Student: The target is ribosome-binding factor A from an unclassified Parcubacteria group organism, and the binder is a nanobody.

Target: MKHRIDKINELIKRELGTIIERDFDFEGAMVTVLDAQTTKDLARATVVIAVYPFRKAEGVLTLLQARGRYLKGMVNKKINIRTFPDLVFKIDRGSANAERIDKLLDETMRPSRPA

Starting binder: DVQLVESGGGVVQPGGSLRLSCVASGYSLISYDLGWYRQAPGKEREKVAHISVDGSTSYADSAKGRFTISRDESKNTVYLQMNSLRPEDTAAYYCRATNVVSGRDYWGQGTLVTVSS

Where do they meet?

Tutor: The site includes a loop with target F24, D25, F26 and E27, and a helical face running from K56 to Y70. The binder's CDR loops cover both, while its framework E73 forms a salt bridge with target R67. Numbering is sequential along each chain, with no antibody scheme. Every structure and effect on binding here is computed, not measured.

Student: Would you expect V101L, in CDR3, to destabilise the complex?

Tutor: Yes, it is likely destabilised. Binder V101 rests against target F26, K56 and V60. Leucine trades K56 for G59 and L63, and binder Y32 loses its hydrogen bond to target E27. The longer side chain may shift how the binder sits.

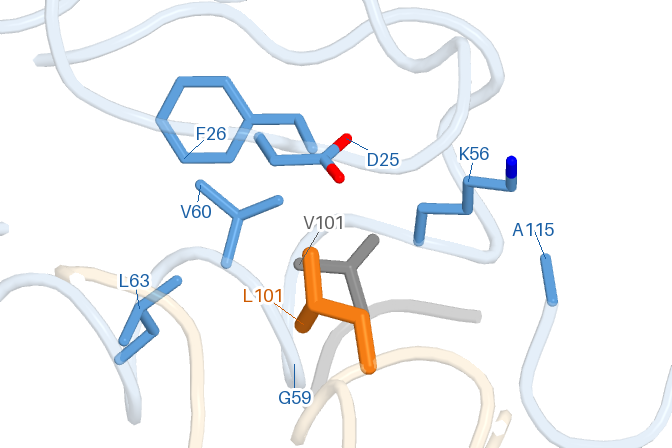
V101L near target F26, K56, G59, V60 and L63, with the old side chain gray, the new one orange and target residues blue. The close-ups each come from a single predicted structure, whose polar contacts are dashed; the description keeps to bonds found in a majority of the models.

Student: Briefly, how does S31H in CDR1 change binding?

Tutor: It is predicted to erode binding severely. Binder S31 hydrogen-bonds to the backbone of target D25 and touches L63. The mutant has no reliable pose, so I can only infer that a ring is too bulky here.

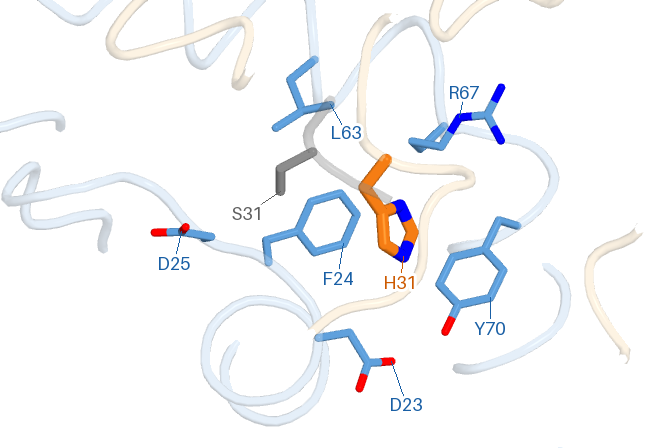
S31H near target F24, D25 and L63.

Student: I'm thinking about S28N, also in CDR1. Is it worth it?

Tutor: Probably, yes: a gain in binding is predicted. Serine and asparagine both just graze target D23, and binder S31 loses touch with target L63, so the contacts don't explain the gain. S28N enters the working design.

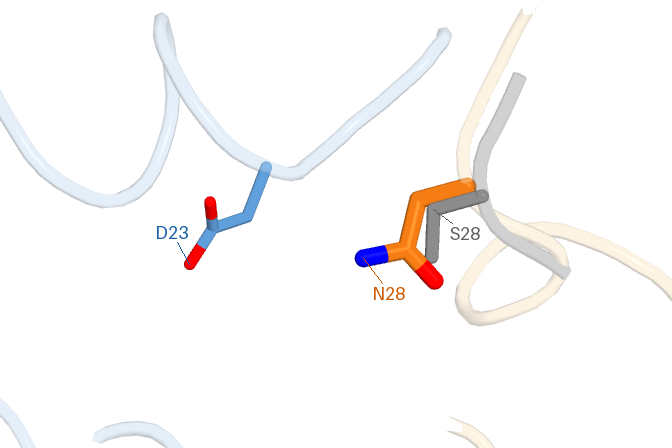
S28N beside target D23.

Student: Would N28Q/Y106N destabilise the complex?

Tutor: Yes, it is likely much less stable. Position 28 still only brushes target D23. In CDR3, Y106 lies against target E27 and hydrogen-bonds to it, whereas asparagine makes no lasting contact. Binder Y32 also loses its bond to E27, though binder R104 gains a salt bridge there. I suspect the lost tyrosine contacts, but the two mutations aren't separated.

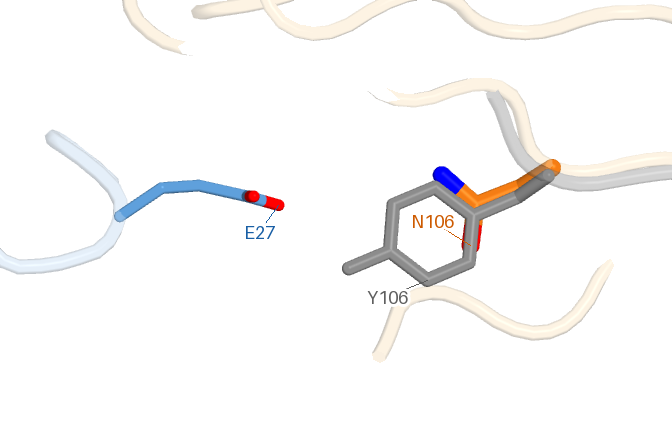
Y106N beside target E27.

Student: What does V53K in CDR2 do to binding?

Tutor: It sharply erodes predicted binding. Binder V53 sits against target L63 and A66. Lysine keeps both, reaches T62 and adds a backbone hydrogen bond to R67. Those extra contacts may not pay for putting a long, positive side chain on a greasy patch near an arginine.

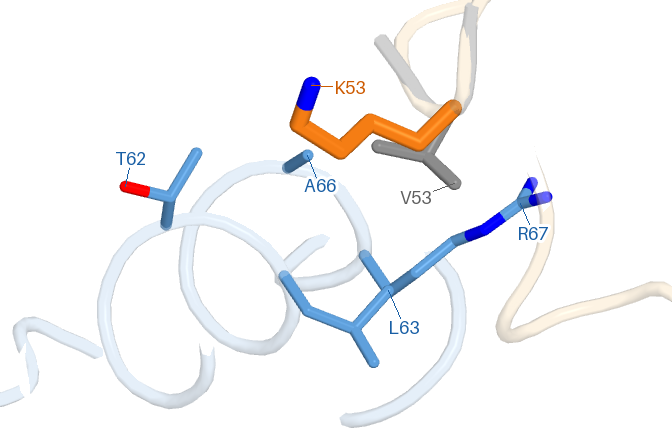
V53K near target T62, L63, A66 and R67.

Student: Is V100F in CDR3 worth making?

Tutor: Probably, since binding is predicted to improve. Valine hardly reaches target G59 and L63, while phenylalanine settles against both and T62. Glycine has no side chain, so it plausibly leaves room on the helix for a flat ring. The working design now carries S28N/V100F.

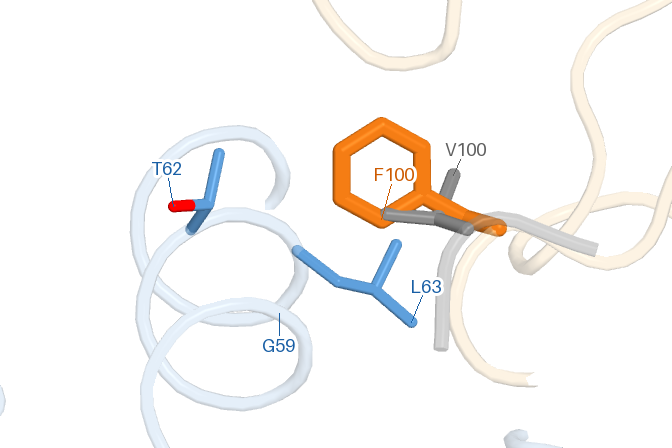
V100F near target G59, T62 and L63.

Student: Do you expect N99H, next door, to destabilise the complex?

Tutor: Yes, it is likely destabilised by a lot. Binder N99 hydrogen-bonds to the target D25 backbone and leans on E27. Histidine keeps those contacts and also presses on D25 and F26, but binder S31, V101 and Y106 each lose packing against that loop. The ring seems to crowd out its neighbours.

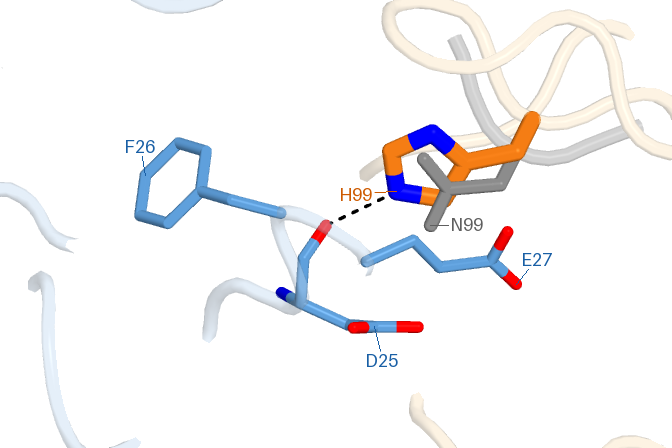
N99H near target D25, F26 and E27.

Student: How does Y32D/V53M change binding?

Tutor: Predicted binding falls steeply, and no trustworthy pose emerges. Binder Y32 hydrogen-bonds to target D25 and E27, so aspartate would put a negative charge beside two others. Methionine also lengthens the side chain facing target L63. Either mutation could contribute.

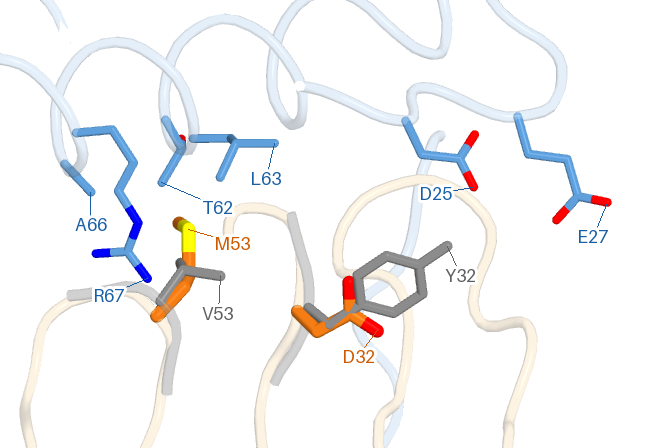
Y32D/V53M near target D25, E27, L63 and A66.

Student: And N99G, is that worthwhile?

Tutor: Probably not; binding is predicted to drop heavily, with no dependable pose. Glycine removes the side chain that meets target D25 and E27, and may loosen CDR3. Together with the histidine result, this suggests asparagine has the size and polarity this spot needs.

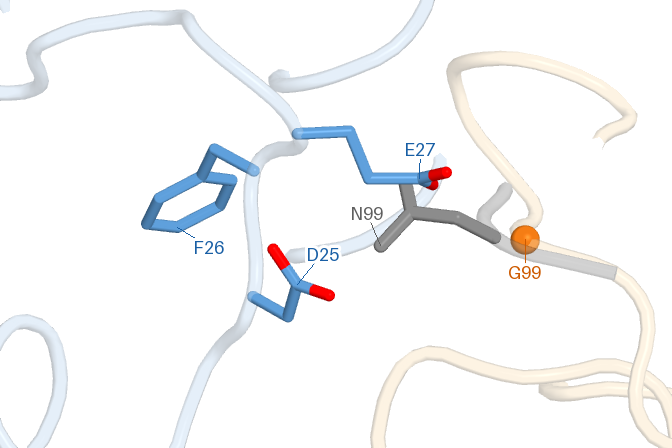
N99G near target D25, F26 and E27.

Student: Would F100W make the complex less stable?

Tutor: Yes, probably far less stable. Tryptophan covers target G59, T62 and L63 as phenylalanine does, and even adds a hydrogen bond to the G59 backbone. The contacts don't account for the loss, though the double ring may be too large to sit comfortably.

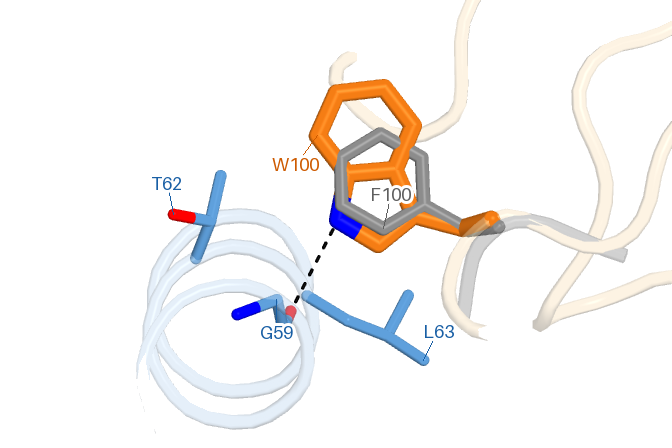
F100W near target G59, T62 and L63.

Student: What is the effect of Y27G/G55F?

Tutor: It boosts predicted binding. In CDR1, replacing Y27 gives up most of its contact with target D25, while binder N28 now meets D23 and hydrogen-bonds to its backbone. In CDR2, F55 lies against target R67, where glycine made no lasting contact. A backbone hydrogen bond to R67 also passes from binder I30 to V53. Aromatic rings pair well with arginine, and glycine may let CDR1 relax, but neither mutation can take the credit alone. Both join the working design.

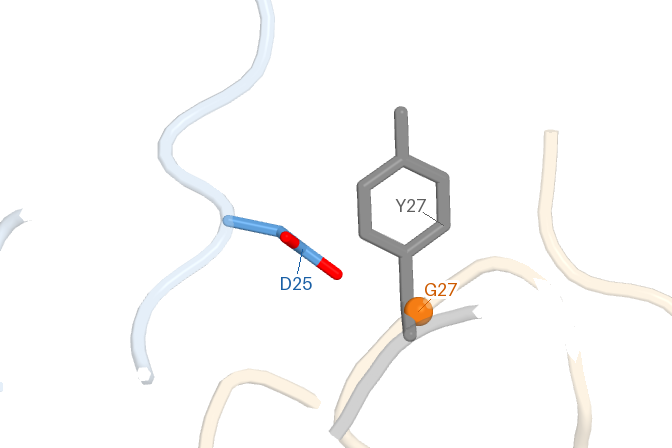
Y27G beside target D25.

Student: I'm considering S102T in CDR3. Is it worth it?

Tutor: Not for binding; little change is expected. Threonine keeps serine's hydrogen bond and packing with target E27, presumably because it also has a hydroxyl, although binder V101 slips off target F26. The working design keeps S102.

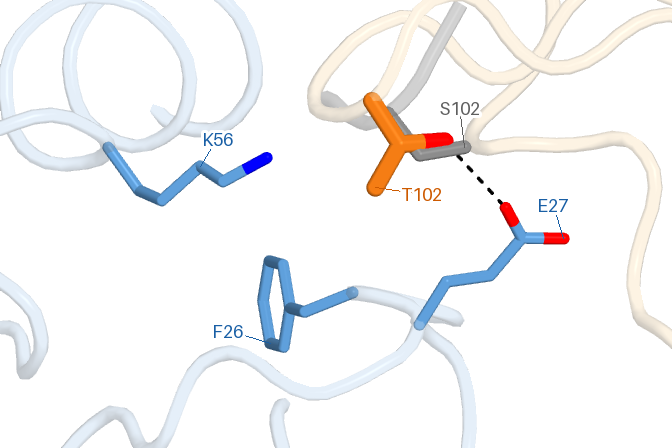
S102T near target F26, E27 and K56.

Student: Would you expect S102F to destabilise the complex?

Tutor: Yes, it is likely strongly destabilised. Phenylalanine spreads over target F26, E27, A29 and K56, but loses the hydrogen bond to E27. Since serine and threonine perform alike, a small hydroxyl side chain seems more valuable here than broad coverage.

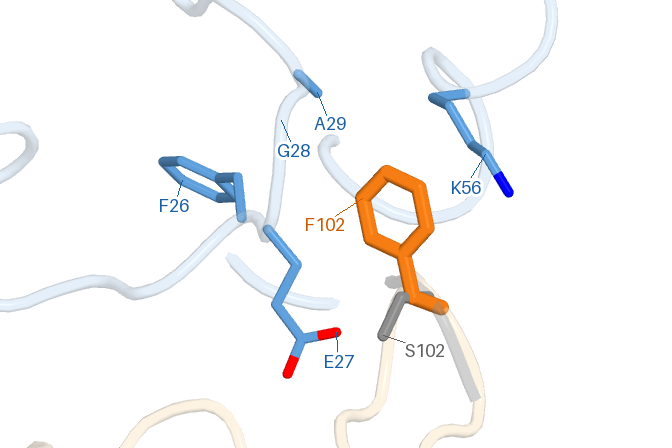
S102F near target F26, E27, A29 and K56.

Student: How does V53L alter binding?

Tutor: It weakens predicted binding. Leucine keeps valine's contact with target L63 and the backbone hydrogen bond to R67. Binder I30 regains its own backbone bond to R67, but F55 comes away from that arginine. Even without a charge, extra length seems to disturb the fit.

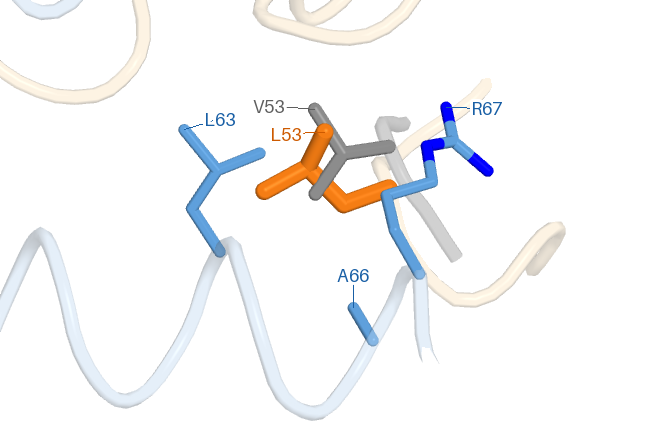
V53L near target L63, A66 and R67.

Student: Is S31R/V53M worth a try?

Tutor: Probably not; a large fall in binding is predicted, and the pose is uncertain. Arginine might seem suited to acidic target D25, but it replaces a small serine bonded to that residue's backbone. Methionine again adds length beside target L63. Bulk at either position could be responsible.

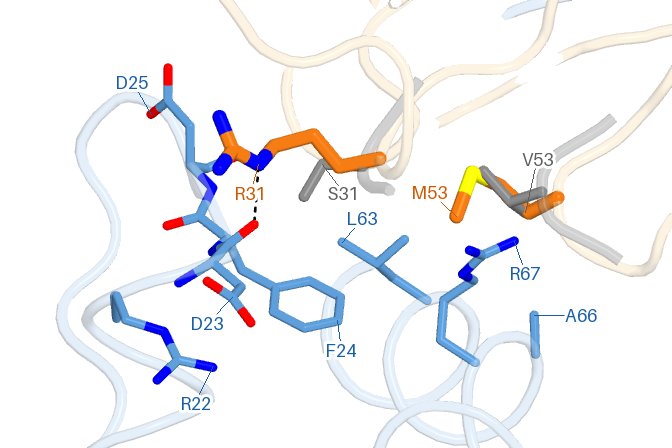
S31R/V53M near target D23, D25, L63 and R67.

Student: Would G27S destabilise the complex?

Tutor: No, stability likely stays about the same. Serine gains a hydrogen bond to target D25, which glycine only skims, while binder N28 loses its bond and packing with target D23. The changes may cancel. The working design keeps G27.

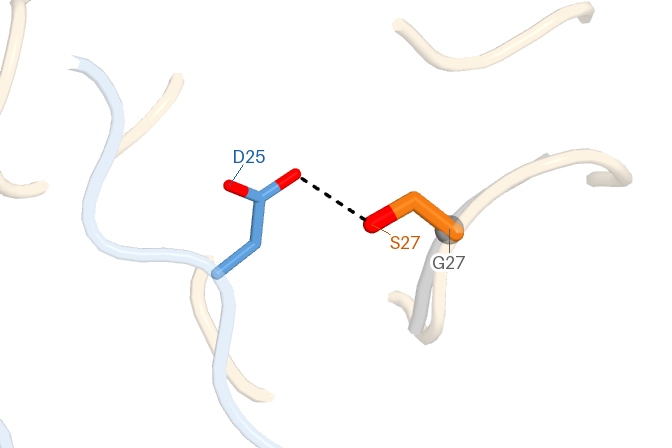
G27S beside target D25.

Student: What does S31T/R104K do to binding?

Tutor: It erodes predicted binding. Threonine touches target F24, D25 and L63 but lacks serine's hydrogen bond to the D25 backbone, and binder N28 lets go of target D23. In CDR3, position 104 scarcely meets target E27 with either side chain. That points toward S31T, though this mutant doesn't isolate it.

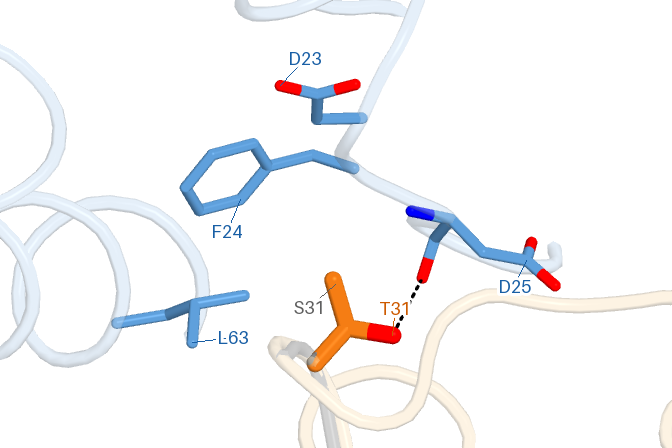
S31T near target D23, F24, D25 and L63.

Student: What about V53R, is it worth making?

Tutor: Probably not; binding is predicted to fall a long way. With no credible pose, there are no new contacts to compare with valine's hold on target L63 and R67. As with lysine, I infer that length hurts and that a positive charge near R67 adds to the cost.

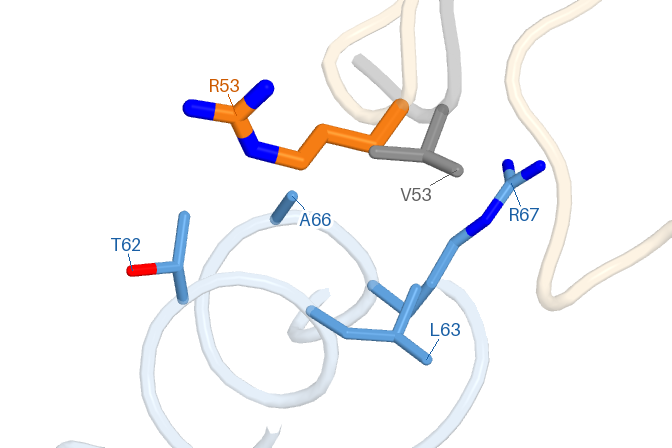
V53R near target T62, L63, A66 and R67.

Student: Which design comes out best overall?

Tutor: The one carrying Y27G/S28N/G55F/V100F. Its predicted binding is far better than the starting binder's, and its interface is modelled with confidence.

Final binder: DVQLVESGGGVVQPGGSLRLSCVASGGNLISYDLGWYRQAPGKEREKVAHISVDFSTSYADSAKGRFTISRDESKNTVYLQMNSLRPEDTAAYYCRATNFVSGRDYWGQGTLVTVSS

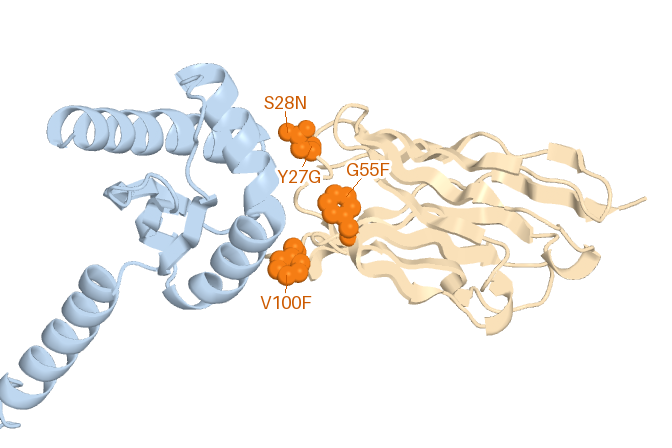
The whole final complex, with the target pale blue, the binder pale orange and side chains that differ from the start as orange spheres.

Student: So what does this target want from a binder?

Tutor: Along the target's acidic stretch, the predictions favor neutral hydrogen-bonding side chains. Binder S31 and N99 bond to the D25 backbone, Y32 to D25 and E27, and N28 to the D23 backbone. Binder Y106 and a serine or threonine at 102 bond to E27. Glycine and serine do about equally well at binder position 27.

Against the helical face, they favor nonpolar side chains of closely matched size: binder F100 over target G59, T62 and L63, V101 against F26, K56 and V60, and V53 on L63. Binder I30, F55 and E73 surround target R67, although the benefit of F55 is seen only together with G27.

They disfavor larger side chains at binder positions 31, 53, 99 and 101, especially positive ones at 53, along with glycine at 99, tryptophan at 100 and phenylalanine at 102. Mutants that replace Y32 or Y106 also fare badly, though each carries a second mutation. Above all, avoid trading fit or an existing hydrogen bond for extra contacts, since several mutants touch more of the target yet are predicted to bind less well.